Biochemist: The target is a Caldalkalibacillus protein containing a transposase IS204/IS1001/IS1096/IS1165 zinc-finger domain.

Its sequence, possibly a single domain, is: MKTDIRLPLGLPEFTVLKQEITENKVVIQVETMDPPERCPYCGFQELKKHDQRLRRVRDLPIHNRPVYLIIQLKRWHCTNCQEIFDEHLPSVPKSKHQTHRFRKYVFDMCHGVTISYVSRQVHLPYKTGVGHCGWFSR

The starting 67-residue minibinder is: QSFEEMEEYMRVDELYSEVVTFYYKYGIPVKPLYDIYDDVLSGKISAKEAYEKLEKRYEEAKKKYGQ

Predicted structure:
């Protein structure tokens, strides 16, 4: 398509399974590209997939639309030490619902400009501007 | 929570992810990193202490395995 472009996601551990783009949001379903090679506890290489669950994570906005990553997060079982562990996601803090880059984006916005400036740039009331800095959306 | 406190925890999270990624790359058991992270989450150590511990381990691992 001559009007289409393709851009790398910028989250190197993920492969895209599906994406949906609407007027008000982008939803990207992903999974990790490579399985873990070794148990993080004992280093043993015989690992079995235990289960998976969906995890919803905010990422940087695209064309002023919020981006939601839906991650098929896998857990693995080490047959040597019997530990069960989540796969490692370099781009997402453990137990958080935002990518590292989204957290930094919000932090820089709140630190690099006044709440008043943010409110004017996005045409929102001052109180709403405070909410959009992400400080209250943890 | 102040912005400074939030930044300290964010920096710990970023460093943690980076060090775990490095350990995985070179096959280094990550249990000690998990222990540090659990300690900061539980409040047993401060964000500053966690950062220092992670940084020390990262530098040691880079020296031993990083070319």
């Amino acid at each position: 398509m001559k009007t289409d472009i393709r851009l790398p996601l910028g989250l190197p551990e993920f492969t895209v399974l599906k994406q949906e783009i609407t007027e008000n949001k982008v939803v990207i379903q992903v999974e990790t590209m490579d399985p873990p090679e070794r148990c993080p506890y004992c280093g043993f290489q015989e690992l079995k997939k235990h289960d998976q669950r969906l995890r919803r994570v905010r990422d940087l906005p695209i064309h002023n639309r919020p981006v939601y990553l839906i991650i098929q997060l896998k857990r693995w079982h080490c047959t040597n030490c019997q530990e069960i562990f989540d796969e490692h996601l370099p781009s997402v803090p453990k137990s958080k619902h935002q990518t590292h880059r989204f957290r930094k984006y919000v932090f820089d916005m709140c630190h690099g400009v006044t709440i008043s400036y943010v409110s004017r740039q996005v045409h929102l009331p001052y109180k709403t501007g405070v909410g959009h800095c992400g400080w209250f959306s943890r | 929570q102040s912005f400074e406190e939030m930044e300290e925890y964010m920096r710990v999270d970023e460093l943690y992810s980076e060090v775990v990624t490095f350990y995985y790359k070179y096959g280094i058991p990550v249990k000690p990193l998990y222990d540090i992270y659990d300690d900061v989450l539980s409040g047993k150590i401060s964000a500053k202490e966690a950062y220092e511990k992670l940084e020390k381990r990262y530098e040691e691992a880079k020296k031993k395995y990083g070319q």

Where is the site?

Structural biologist: The binder's two helices lie across the target's loop around P40, its stretch from H88 to K94, and its helix bearing H100, R103 and F107. Every structure and binding outcome here is computed, not measured.

Biochemist: Each variant is compared with the incumbent, the best design so far. What happens with G27N and Y37L? The binder's loop residue G27 grazes target R38, while Y37, on the second helix, rests against target K94 and hydrogen-bonds to its backbone.

Structural biologist: Predicted affinity falls sharply, and no reliable pose emerges. Leucine cannot make tyrosine's side-chain hydrogen bond, but either substitution could be responsible. The starting design remains the incumbent.

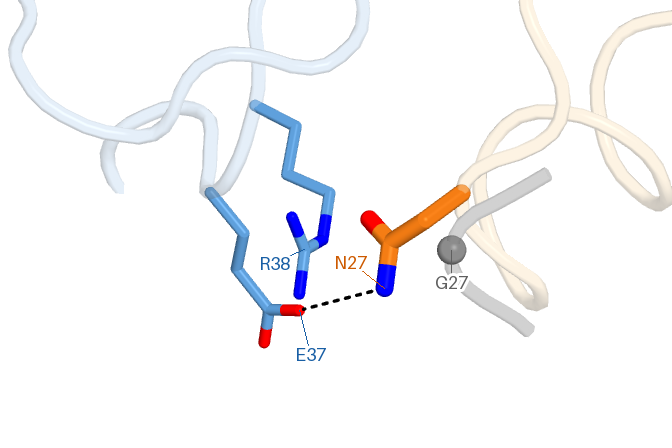
G27N near target E37 and R38, with the old residue gray, the new one orange and target residues blue. Here and below, any dashes link polar atoms that lie close in one sampled model; the text counts only contacts that most of the models share.

Biochemist: What about M10Q and V30M? M10, on the first helix, touches target R103 and F107. V30, on the second, sits against target P40, their backbones hydrogen-bonded.

Structural biologist: This is a far poorer predicted binder, too uncertainly placed to read contacts. Glutamine may be too polar beside F107, or methionine too long beside P40.

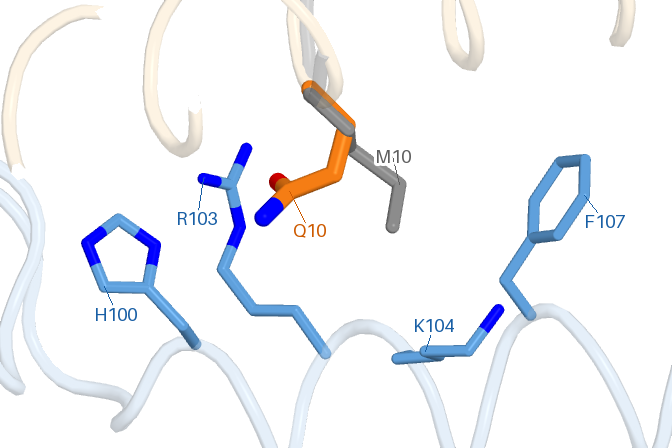
M10Q, overlaid on the earlier design's pose, near target H100, R103, K104 and F107.

Biochemist: And M6I with L41E? M6, early in the first helix, contacts target W135, while L41, on the second, has no steady partner.

Structural biologist: Predicted affinity rises, making this the incumbent. I6 lies against target F107 and F136, and E41 brushes target K96 and R138. Branched isoleucine may fit the aromatic patch, and glutamate may suit its positive neighbours, but their contributions cannot be separated.

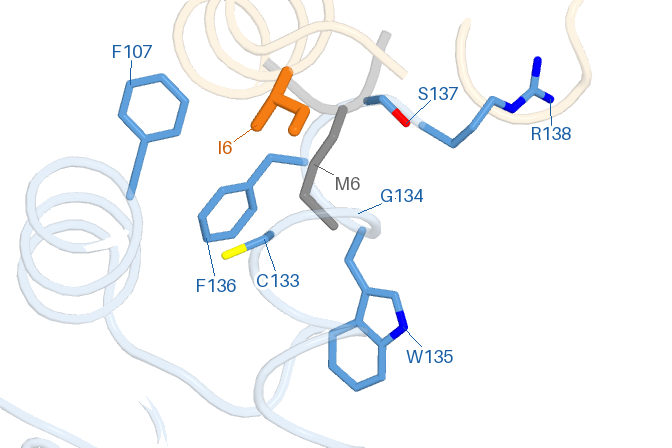
M6I near target F107, W135 and F136.

Biochemist: From there, how do F3S and E41G fare? F3 meets target F107, C110 and H111, and E41 has only those glancing contacts.

Structural biologist: Predicted binding is weaker, so neither stays. S3 still reaches F107 and H111 but loses C110, and G41 has no steady contact. Binder Y24 gains a hydrogen bond to the target's D86 backbone, while binder S17 leaves target P90. Serine probably covers the hydrophobic patch poorly, and glycine may loosen the helix.

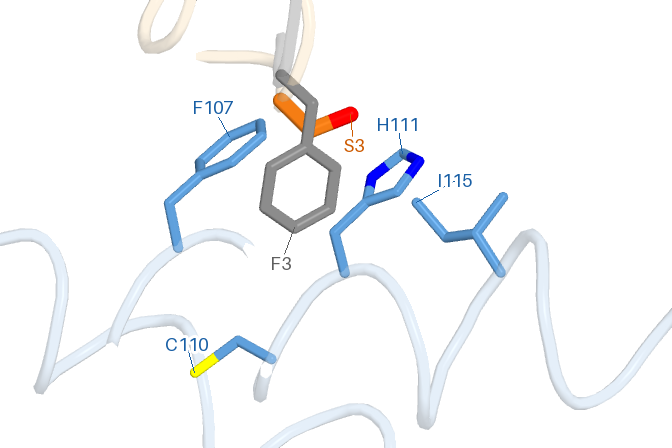
F3S near target F107, C110 and H111.

Biochemist: What about D13W and V30F? D13, on the first helix, touches target P93 and forms a salt bridge with R103, while V30 adjoins target P40.

Structural biologist: The pair is predicted to weaken binding greatly, leaving no dependable pose. Tryptophan removes the charge that pairs with R103, and phenylalanine may crowd the backbone bond to P40. Either might suffice.

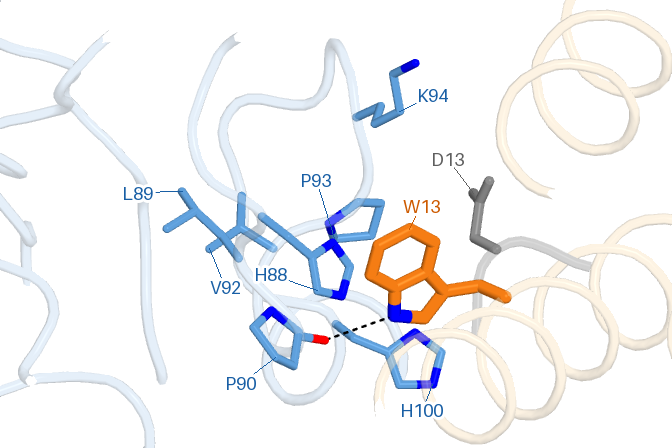
D13W near target H88, P93, K94 and H100.

Biochemist: Consider I6V and S17L. I6 touches target F107 and F136. S17, midway along the first helix, hydrogen-bonds with target H88 and H100 and contacts P90.

Structural biologist: That variant is inferior by the score. V6 retains only F107. L17 touches target P90, P93 and H100 without the hydrogen bonds, and binder Y34 loses target Y41. Binder D38 and E41 gain salt bridges to target K94 and K96, and binder V40 a backbone hydrogen bond to R138, but these apparently do not compensate.

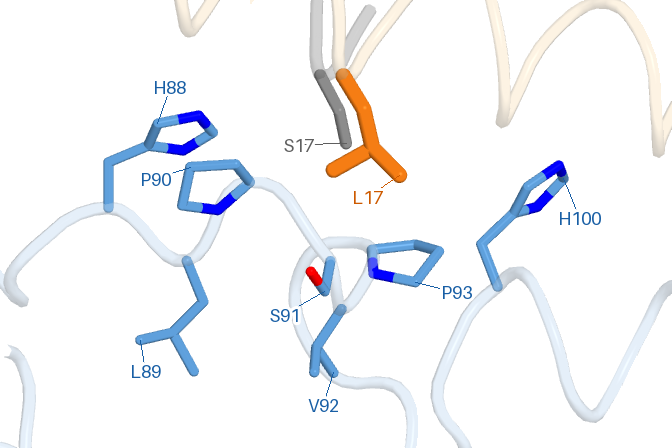
S17L near target H88, P90, P93 and H100.

Biochemist: And I6T with K31E? I6 has those same aromatic partners, while K31, on the second helix, skims target P40 and Y41.

Structural biologist: Predicted affinity falls. T6 keeps F107 but loses F136, and E31 settles against Y41. Binder F3 adds target C133 and W135, and Y24 bonds to the target's D86 backbone. Threonine may be too small and polar here, though K31E could share the blame.

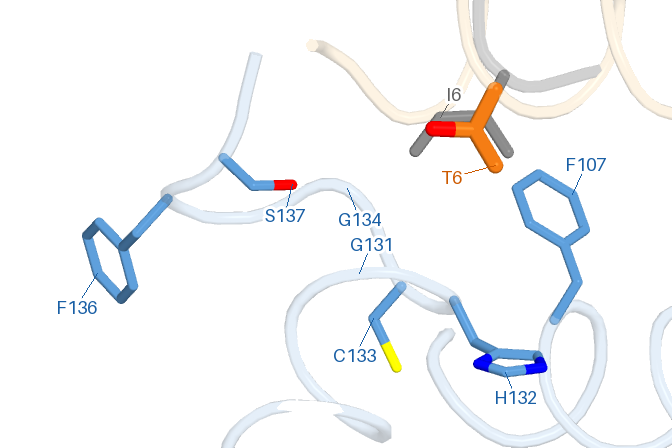
I6T near target F107, C133 and F136.

Biochemist: What do E14I and V30A do? E14, on the first helix, leans on target H100, and V30 has its packing and backbone bond with target P40.

Structural biologist: They are predicted to strengthen binding, and both enter the incumbent. I14 still touches H100, A30 keeps the backbone bond without the packing, and binder E41 gains a salt bridge to target K96. Isoleucine may offer the histidine ring a better nonpolar surface. Given the methionine and phenylalanine variants, position 30 plausibly prefers something small.

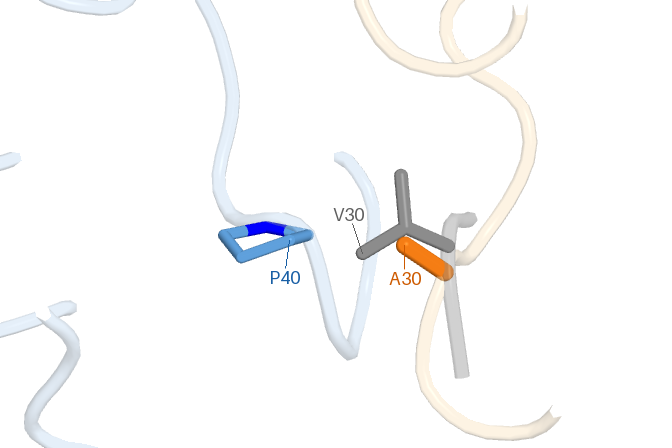
V30A beside target P40.

Biochemist: Next come E7Q and Y37L. E7, on the first helix, contacts target F107, and Y37 lies along target K94.

Structural biologist: Predicted binding is much weaker. Q7 and L37 keep those partners, although the bridge from binder E41 to target K96 disappears. The contacts do not explain so large a drop.

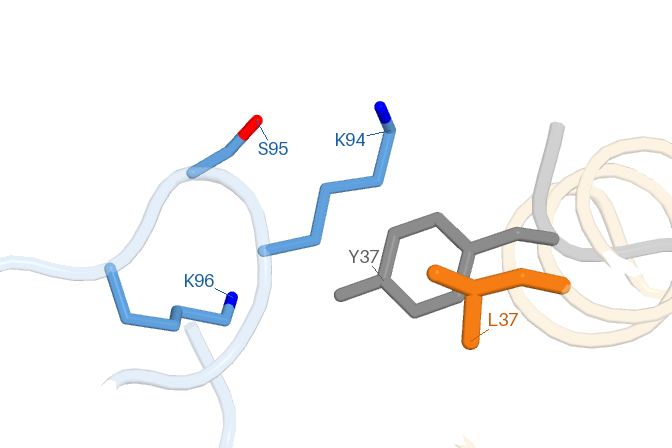
Y37L near target K94, S95 and K96.

Biochemist: How about F3E and Y37M? F3 now touches target F107 and C110, with Y37 still on K94.

Structural biologist: Predicted affinity falls steeply. E3 touches only target H111, M37 makes no steady contact, and the bridge to target K96 is lost. A charge probably suits the hydrophobic patch badly, and flexible methionine may not replace a flat ring against lysine.

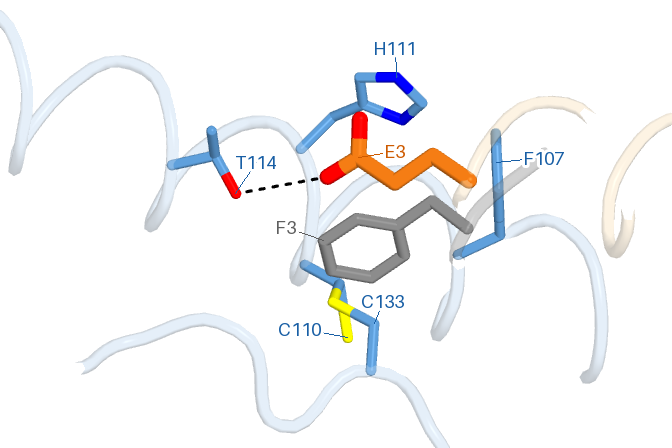
F3E near target F107, C110 and H111.

Biochemist: And M10F with Y16V? Both are on the first helix, M10 against target R103 and F107, Y16 against target K94.

Structural biologist: The result is a much poorer predicted binder. F10 contacts target R103 and K104 but not F107, and V16 loses K94. Binder Y34 trades target Y41 for K94, and I6 picks up target F136. A rigid ring may not fit where methionine does, and valine seems too short to reach the lysine.

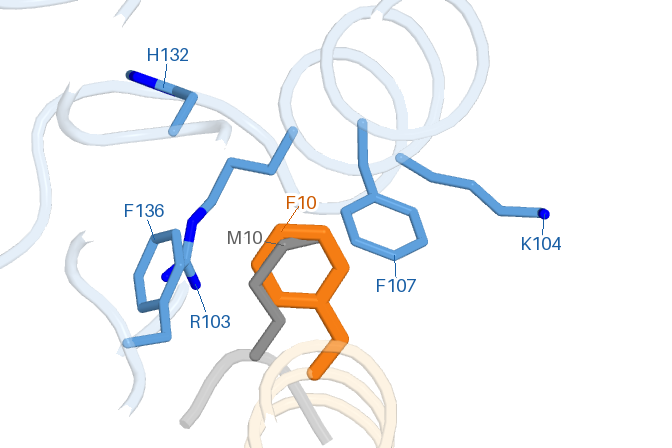
M10F near target R103, K104 and F107.

Biochemist: What about F3M and Y16R, replacing the ring on target F107 and C110 and the ring on target K94?

Structural biologist: By the score, that is far inferior. M3 and R16 keep the same partners, but the binder shifts position. Arginine beside lysine may be repulsive, though the contacts alone give no clear cause.

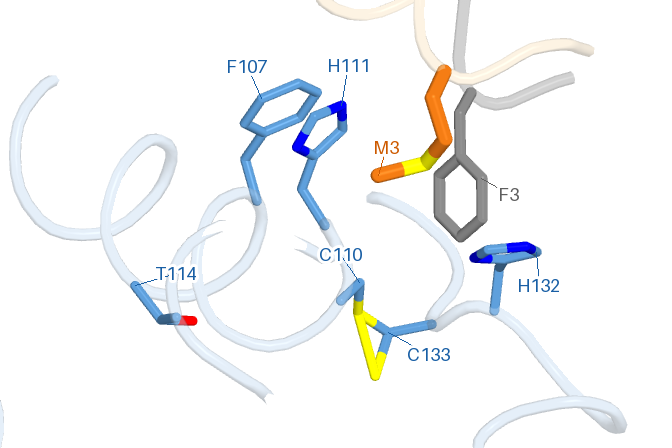
F3M near target F107, C110 and H111.

Biochemist: Take I6M and M10V. Both old residues touch target F107, and M10 also meets R103.

Structural biologist: Predicted binding is far weaker, with no trustworthy pose. Methionine at position 6 is compatible with the starting pose, so suspicion leans toward valine, which is short and less comfortable in helices. That remains an inference.

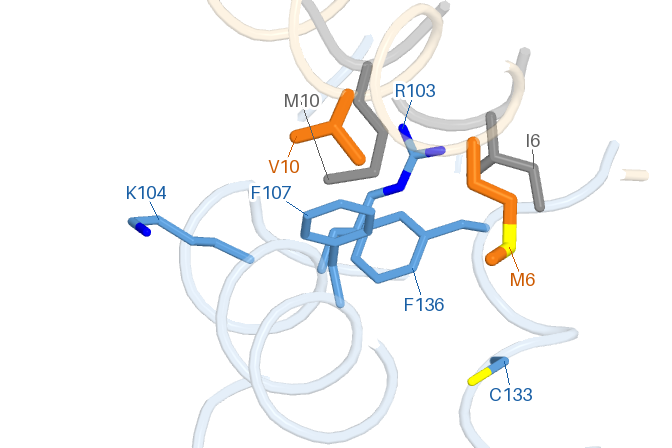
I6M and M10V near target R103, K104, F107 and F136.

Biochemist: What follows from Y24F and E41L? Y24, late in the first helix, touches target P40 and H88, and E41 pairs with target K96.

Structural biologist: Predicted affinity is essentially unchanged, so the incumbent stays. F24 keeps both partners and adds target P36, while L41 has no steady contact. Unless the effects cancel, neither the hydroxyl nor that salt bridge matters much.

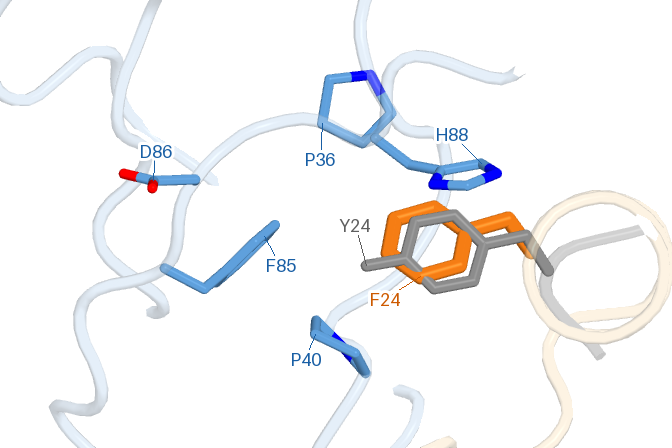
Y24F near target P36, P40 and H88.

Biochemist: And G27H with P29L, in the loop between the helices? G27 only grazes target R38, and P29 lightly meets target P40 and Y41.

Structural biologist: Predicted binding is stronger, and both are carried forward. H27 hydrogen-bonds to target E37 and rests against E37 and R38, while L29 packs against target Y41 and C42. Together they probably turn a loosely touching loop into useful interface.

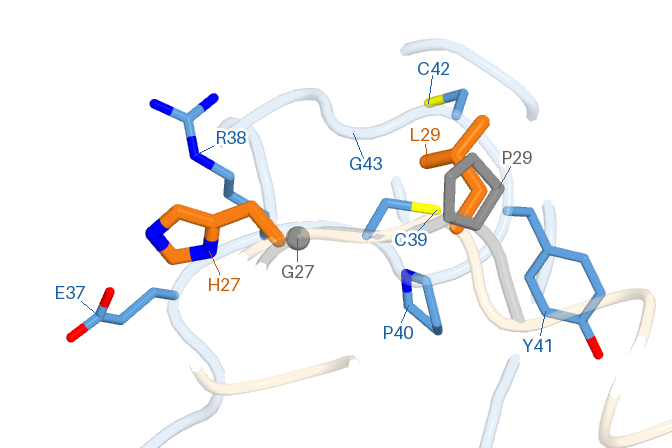
P29L and G27H near target E37, R38, Y41 and C42.

Biochemist: What about E8M and S42G, one on each helix? Neither old residue steadily contacts the target.

Structural biologist: Predicted binding stays about level, and neither is kept. The new residues also lack steady contacts, which probably explains it, although binder M10 gains target F136.

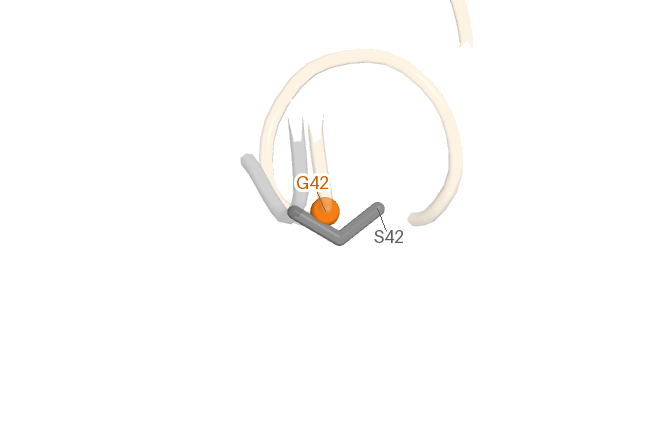
S42G, with no target residue close enough to draw.

Biochemist: Which design is best overall?

Structural biologist: The incumbent carrying M6I, E14I, G27H, P29L, V30A and L41E. It is a far better predicted binder than the start, with a confidently modelled interface.

Its sequence is: QSFEEIEEYMRVDILYSEVVTFYYKYHILAKPLYDIYDDVESGKISAKEAYEKLEKRYEEAKKKYGQ

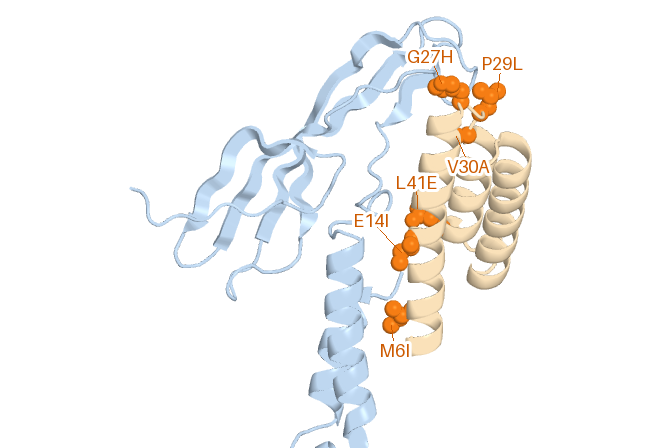
The final complex, with the target pale blue, the binder pale orange and side chains that differ from the start as orange spheres.

Biochemist: So what does this target want from a binder?

Structural biologist: The substitutions come in pairs, so single-position preferences are inferences. Around target F107, the predictions favor hydrophobic binder residues of particular shapes: aromatic F3, branched I6 and flexible M10. In the middle, they favor acidic D13 opposite target R103, nonpolar I14 on H100, and small polar S17 and T21 hydrogen-bonding with target H88. The binder's Y16 and Y37 rings lie against target K94, and either tyrosine or phenylalanine seems to serve at position 24. Along the target's P40 loop, they favor hydrogen-bonding H27, hydrophobic L29 and small A30.

The predictions argue against bulk at binder position 30, smaller or polar residues at 3, 6 and 10, hydrophobic replacements at 13 and 17, and losing the rings at 3, 16 and 37. Positions 8, 41 and 42 appear more forgiving.